Engineer: The target is a metalloprotease: MRIQVSRTGGFAGIARDGEVETSGRADASEWEALAEAAVGASPGGRPAGVPDGFRYRITVGDRTVDCADPRLTEAQRTLISRVLKEGA

The starting nanobody, numbered sequentially, is: EVQLLESGGGEVQPGGSLRLSCAASGFTVGDAPMSWYRQAPGKQREWVSTIFRDGTLLYAESVKGRFTISRDNAKNTLYLQMSSLRAEDTAVYYCATNDGDDIPFSQESYKYWGQGTLVTVKP

A model of the two together, with the target as the first chain:
């Protein structure tokens, strides 16, 4: 399963991207359950975001969701943090 | 200081049920994600289930439909209700968490672990 996150916006406007491939990982089941929750639990609609907040695009396989600070689900926040930390 | 204490393990026949408890102190259950992991003899520790602060529940495919994670904020306790138990579920079960806003979702990232409770499903 390929998981991609792009982050834009923020105070400095610096874009950041990350990607994780779960195939062959010992922790694949944790990653995959988290990813499914992040794209399946989207609150719907395109969030407006807040001034100086980050905006995110999450892609899991062929599914893509857009989300933004401060209205991230716990699954979205956790996935974004892990992908940008580990996938960089 | 955060402490976690598992209980409720024991021997059970295949198809049986057990409820595991994880009593927490030093933080409030519901303020951080919490997970269950298990380790069978000779195997790597594996993820079982997670409950997030917002109530979202995750399960490993191997336990989905048979196990239910829950919490009781009044008792400051995490639970794992296990049913339709199989020999493959035999393991030491651990609960785990972090404190604060650092929310890792992996066994390498959790700071606080219980000592474990043994579940034996007789063949």
């Amino acid at each position: 399963m390929r998981i991609q996150v792009s982050r834009t916006g923020g105070f400095a406007g610096i874009a950041r991207d990350g990607e994780v491939e779960t195939s062959g990982r010992a922790d694949a089941s944790e990653w995959e359950a988290l990813a499914e929750a992040a794209v399946g639990a989207s609150p719907g609609g395109r969030p407006a975001g807040v001034p100086d907040g980050f905006r995110y695009r999450i892609t899991v396989g062929d599914r893509t969701v857009d989300c933004a600070d401060p209205r991230l689900t716990e699954a979205q926040r956790t996935l974004i943090s892990r992908v940008l930390k580990e996938g960089a | 200081e955060v402490q976690l204490l598992e209980s409720g393990g024991g021997e059970v026949q295949p198809g049986g049920s057990l409820r595991l408890s994880c009593a927490a102190s030093g933080f409030t259950v519901g303020d951080a994600p919490m997970s269950w992991y298990r380790q069978a003899p000779g195997k790597q520790r594996e993820w079982v289930s997670t409950i997030f602060r917002d109530g979202t529940l995750l399960y490993a495919e191997s336990v989905k439909g048979r196990f239910t994670i829950s919490r009781d904020n009044a008792k400051n306790t995490l639970y794992l209700q296990m049913s339709s138990l199989r020999a493959e579920d035999t393991a030491v079960y651990y609960c785990a968490t972090n404190d604060g806003d650092d929310i890792p979702f992996s066994q390498e990232s959790y700071k606080y672990w219980g000592q474990g409770t043994l579940v034996t499903v007789k063949p």

Analyst: All structures and binding outcomes here are computed predictions, and none has been checked by experiment.

Engineer: The first round makes L58M in the binder's CDR2 and S106V in CDR3. What happens?

Analyst: The pair is predicted to destabilize the complex severely. Binder Leu58 originally rests against target Ala33 and Leu34, while Ser106 grazes target Glu30 and Arg82. The variant cannot be placed reliably, and neither substitution can be blamed alone.

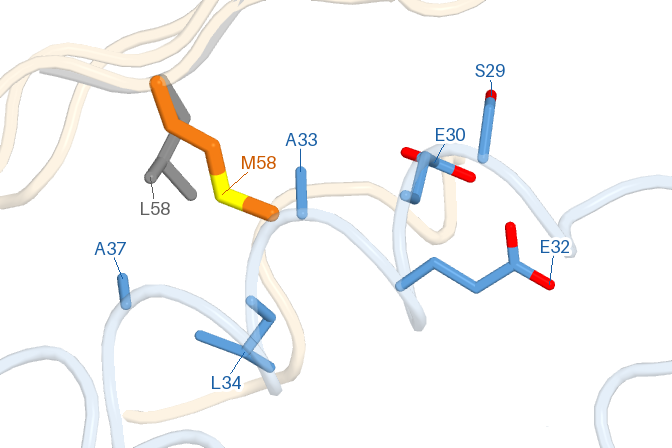
L58M laid onto the earlier pose near target Ala33 and Leu34, with the old side chain gray, the new one orange and target residues blue. The close-ups each come from a single predicted structure, whose polar contacts are dashed; the discussion ignores those that don't recur across predictions.

Engineer: Back on the starting design, what about A32G in CDR1 with I103L in CDR3?

Analyst: They are predicted to be neutral. Binder position 32 has no lasting contact either way. Ile103 lies against target Thr78, whereas leucine only brushes target Arg77, Ser81 and Lys85.

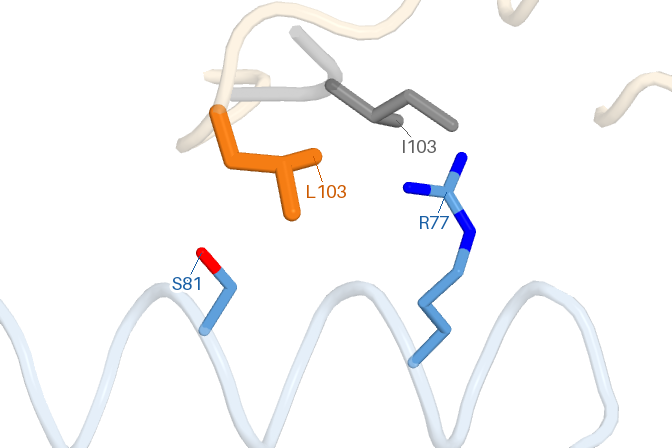
I103L near target Arg77 and Ser81, with the old binder laid onto the new pose.

Engineer: And F52T in CDR2 with F105D in CDR3?

Analyst: Predicted affinity falls sharply. Binder Phe52 normally covers target Leu34, Glu74 and Ala75, and Phe105 covers target Leu34, Thr78 and Arg82. No dependable pose remains, plausibly because two small polar side chains cannot replace the rings around that leucine.

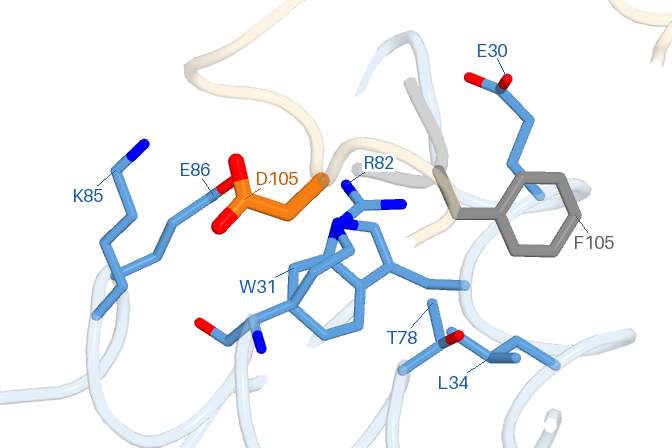
F105D laid onto the earlier pose near target Leu34, Thr78 and Arg82.

Engineer: What if those positions take F52Y and F105L?

Analyst: That is predicted to be harmless. Tyr52 keeps target Leu34 and Glu74, and Leu105 meets target Trp31, Leu34 and Arg82. Preserving the hydrophobic cover seems enough to break even.

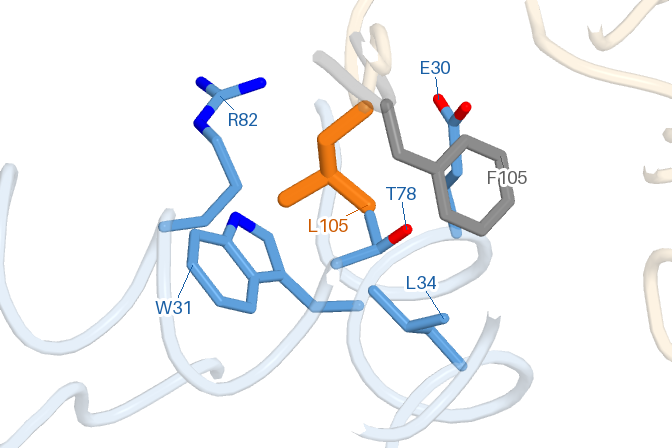
F105L beside target Trp31, Leu34 and Arg82.

Engineer: How do I103Y and F105I fare?

Analyst: Predicted affinity is about unchanged. Tyr103 only skims target Arg77 and Ser81, and Ile105 holds no steady contact. The contacts do not explain why losing the phenylalanine's packing costs so little.

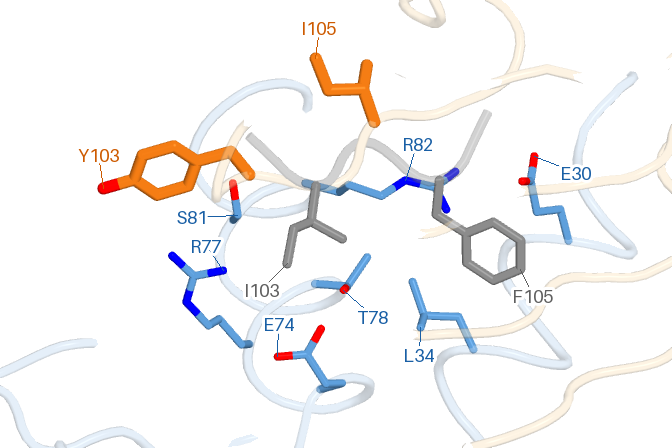
F105I and I103Y with target Leu34, Arg77, Thr78 and Ser81.

Engineer: And F105W alone?

Analyst: It is predicted to be neutral. The larger ring keeps target Leu34 and Thr78 and trades Arg82 for Glu30, so extra bulk brings no evident advantage.

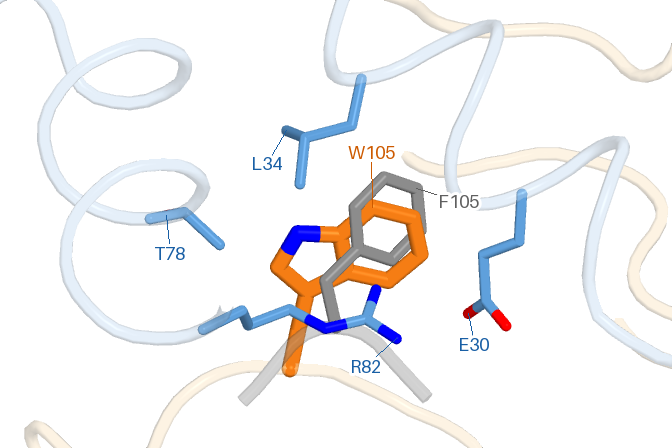
F105W among target Glu30, Leu34, Thr78 and Arg82.

Engineer: This round pairs G30S in CDR1 with Q107E in CDR3.

Analyst: Predicted affinity holds steady. Binder position 30 stays off the interface, and position 107 only grazes target Glu30 before and after, probably too lightly for the added negative charge to matter.

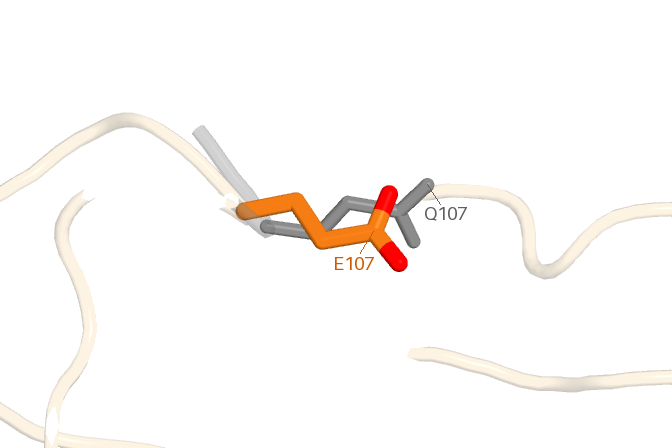
Q107E, with no target residue close enough to be drawn.

Engineer: What about P33A in CDR1 with L58Y?

Analyst: Together they are predicted to be strongly deleterious. Binder Pro33 starts at the edge of target Glu74, and Leu58 against target Ala33 and Leu34. The variant has no credible pose. A looser loop or the bulkier ring could be responsible.

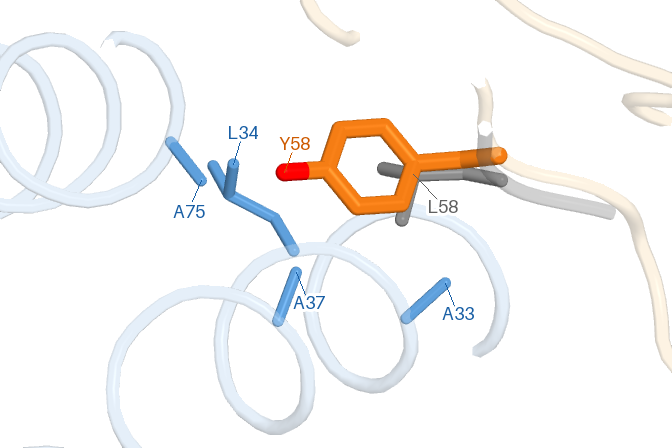
L58Y near target Ala33, Leu34 and Ala37.

Engineer: And P104L with K111L, both in CDR3?

Analyst: The predicted effect is neutral. Unlike proline, Leu104 settles against target Ser81, Arg82 and Lys85, but binder Phe105 loses target Leu34 and Thr78, so the changes may cancel. Binder position 111 stays out of contact.

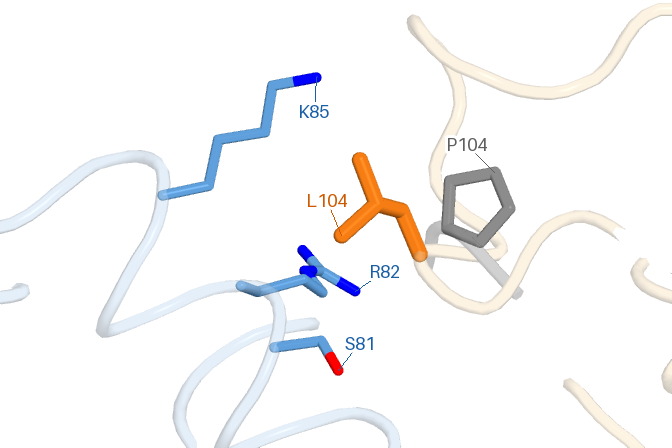
P104L beside target Ser81, Arg82 and Lys85.

Engineer: What does L58I do?

Analyst: It is predicted to stabilize the complex, and it becomes the running best. Leucine touches target Ala33 and Leu34, while isoleucine touches only Ala33, so the contacts do not explain the gain. Branching nearer the backbone may fit this helix surface better.

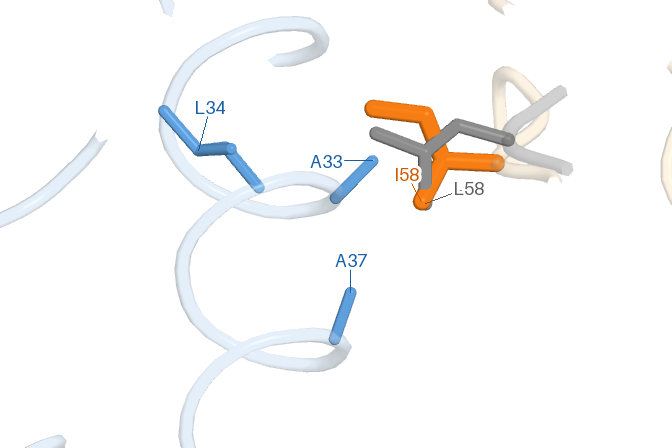
L58I beside target Ala33, Leu34 and Ala37.

Engineer: With Ile58 carried forward, how about F52S and F105I?

Analyst: They are predicted to be very harmful. In the running best, both rings press on target Leu34 and Thr78, and without them no reliable pose emerges. Since Ile105 is tolerated in an earlier pair, Ser52 is the likelier cause.

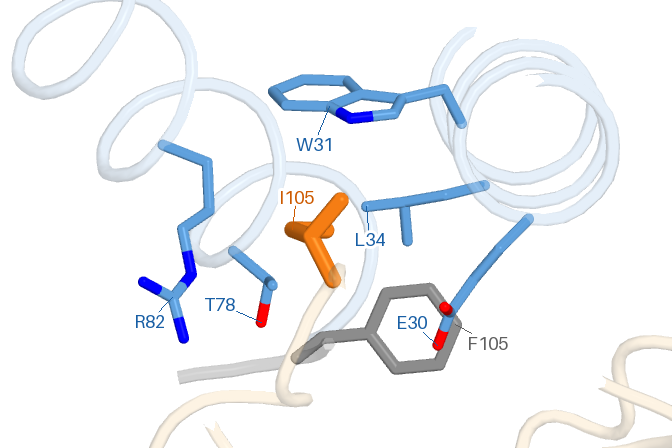
F105I near target Glu30, Leu34 and Thr78.

Engineer: And D54L in CDR2 with F105V?

Analyst: Predicted affinity falls steeply, and the pose becomes uncertain. Binder Asp54 hydrogen-bonds to the backbone of target Glu74, which a leucine side chain cannot do. Valine also shrinks binder position 105, so this round cannot separate the two effects.

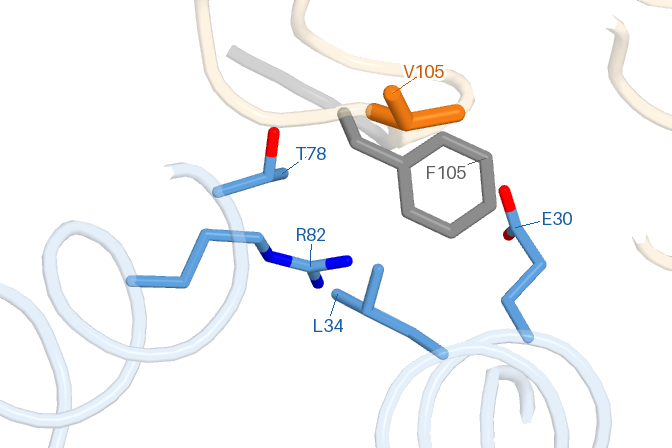
F105V laid onto the earlier pose near target Glu30, Leu34 and Thr78.

Engineer: What does I103Y do by itself?

Analyst: It is predicted to be neutral. Neither side chain holds a steady target contact here. Binder Pro104 gains target Arg82 and Lys85, while binder Phe105 loses target Glu30 and Leu34.

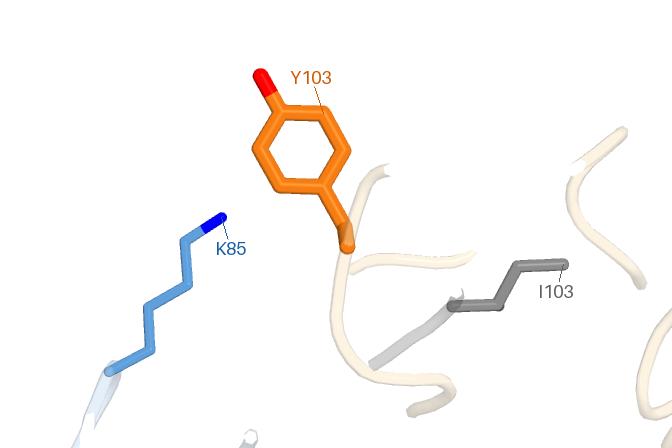
I103Y with target Lys85, the old binder laid onto the new pose.

Engineer: Next are D99Y and F105L, both in CDR3.

Analyst: Predicted affinity barely moves. Binder position 99 engages nothing either way. Leu105 gives up the ring's packing on target Glu30, Leu34 and Thr78, but a backbone hydrogen bond to target Arg82 may compensate.

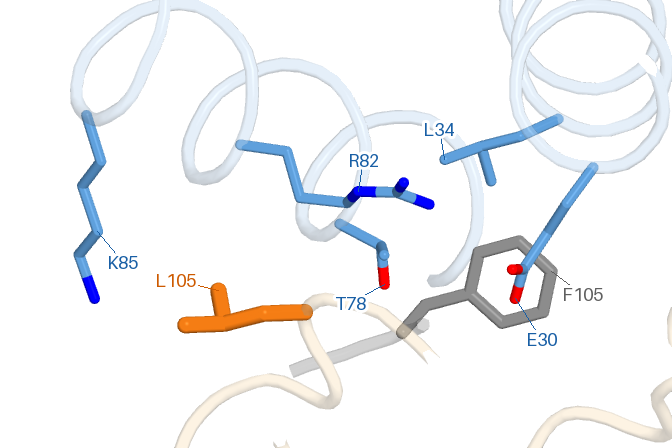
F105L near target Glu30, Leu34, Thr78 and Arg82.

Engineer: How does F52M fare?

Analyst: This substitution is predicted to be deleterious. Methionine keeps target Glu74 and adds Ala75, but loses Leu34 and Thr78. A flexible chain apparently bridges the two target helices less well than a flat ring.

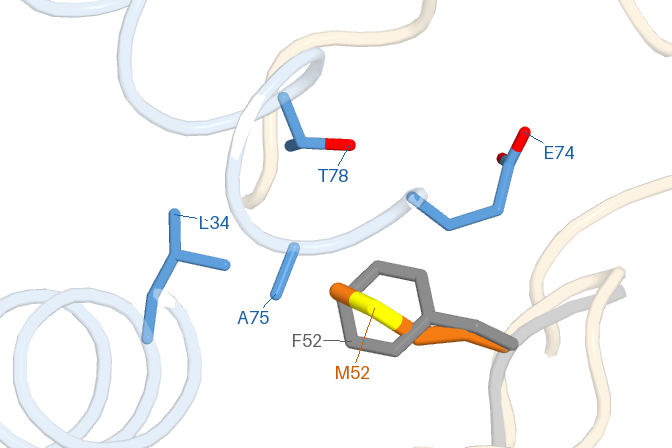
F52M among target Leu34, Glu74, Ala75 and Thr78.

Engineer: And F52Y?

Analyst: That one is predicted to be harmless. Tyrosine retains the contacts with target Leu34, Glu74 and Thr78, suggesting that the ring matters and the hydroxyl adds little. Phe52 stays.

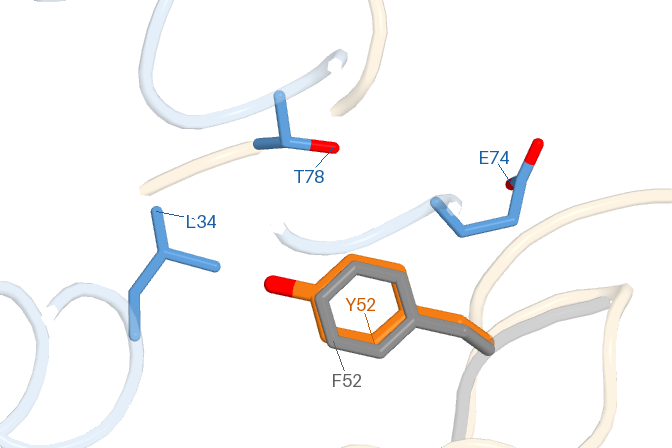
F52Y against target Leu34, Glu74 and Thr78.

Engineer: What about I103Y with S106G?

Analyst: The pair is predicted to be beneficial, and both join the running best. Binder position 103, previously disengaged, now lies against target Arg77 and Thr78. Gly106 makes a backbone hydrogen bond to target Glu30, which serine only grazes. Because I103Y alone is neutral, glycine seems important, perhaps letting the loop bend to seat the tyrosine.

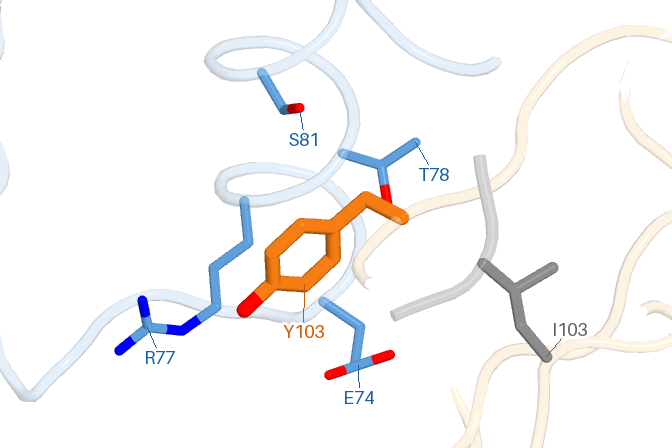
I103Y beside target Arg77, Thr78 and Ser81.

Engineer: On that design, what do I58Y and F105I do?

Analyst: They are predicted to destabilize the complex. Tyr58 adds target Ala37 to Ala33 and Leu34, while Ile105 keeps all the ring's partners and adds a backbone hydrogen bond to target Arg82. These contacts do not explain the loss, though both pairs containing Tyr58 fare poorly.

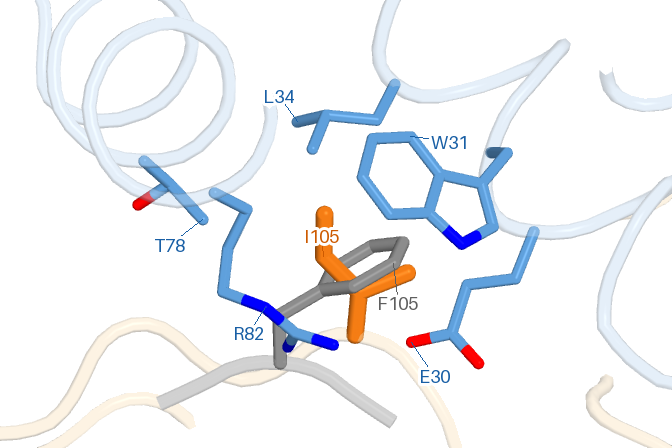
F105I among target Glu30, Trp31, Leu34, Thr78 and Arg82.

Engineer: And T50K in CDR2 with F105V?

Analyst: Predicted affinity rises, and both are kept. Where Thr50 has no steady contact, Lys50 forms a salt bridge with target Glu30, and binder Tyr110 now hydrogen-bonds to that glutamate too. Val105 loses target Thr78, keeps Glu30, Trp31, Leu34 and Arg82, and gains a backbone hydrogen bond to Arg82. Charge pairing is a plausible reason, but neither substitution is isolated.

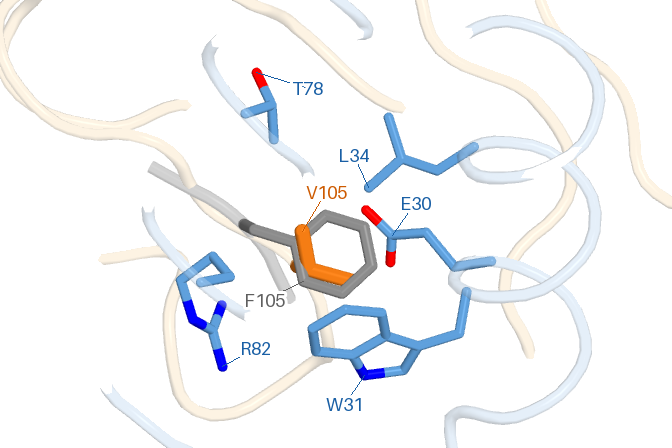
F105V among target Glu30, Trp31, Leu34 and Arg82.

Engineer: Which design is best overall?

Analyst: The one carrying T50K, L58I, I103Y, F105V and S106G, with predicted affinity far above the starting design's: EVQLLESGGGEVQPGGSLRLSCAASGFTVGDAPMSWYRQAPGKQREWVSKIFRDGTLIYAESVKGRFTISRDNAKNTLYLQMSSLRAEDTAVYYCATNDGDDYPVGQESYKYWGQGTLVTVKP

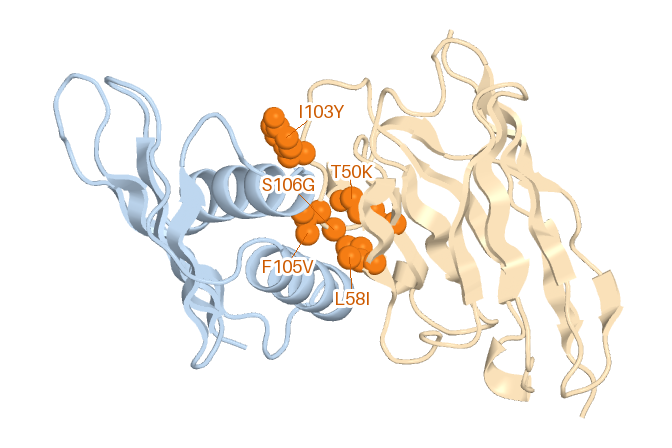
The whole final complex, with the target pale blue, the binder pale orange and side chains that differ from the start as orange spheres.

Engineer: So what does this target want from a binder?

Analyst: The predictions favor polar partners for two target glutamates, with hydrophobic cover between them. Target Glu30 takes a salt bridge from binder Lys50 and hydrogen bonds from Tyr37, Tyr110 and the Gly106 backbone. Target Glu74 pairs with binder Arg53, and its backbone bonds to binder Asp54.

Between them, the favored binder has an aromatic ring at 52 spanning target Leu34 and Thr78, isoleucine at 58 over target Ala33 and Leu34, and framework Trp47 against target Ser29, Glu30 and Ala33. Binder position 105 accepts hydrophobic side chains of several sizes, depending on the accompanying substitutions. Tyr103, paired with Gly106, extends the cover to target Arg77, Thr78 and Ser81.

The predictions argue against removing the ring at binder position 52. They also caution against tyrosine or methionine at 58, leucine at 54, aspartate at 105 and valine at 106, though that evidence comes only from paired substitutions. Extra contacts alone do not reliably raise predicted affinity.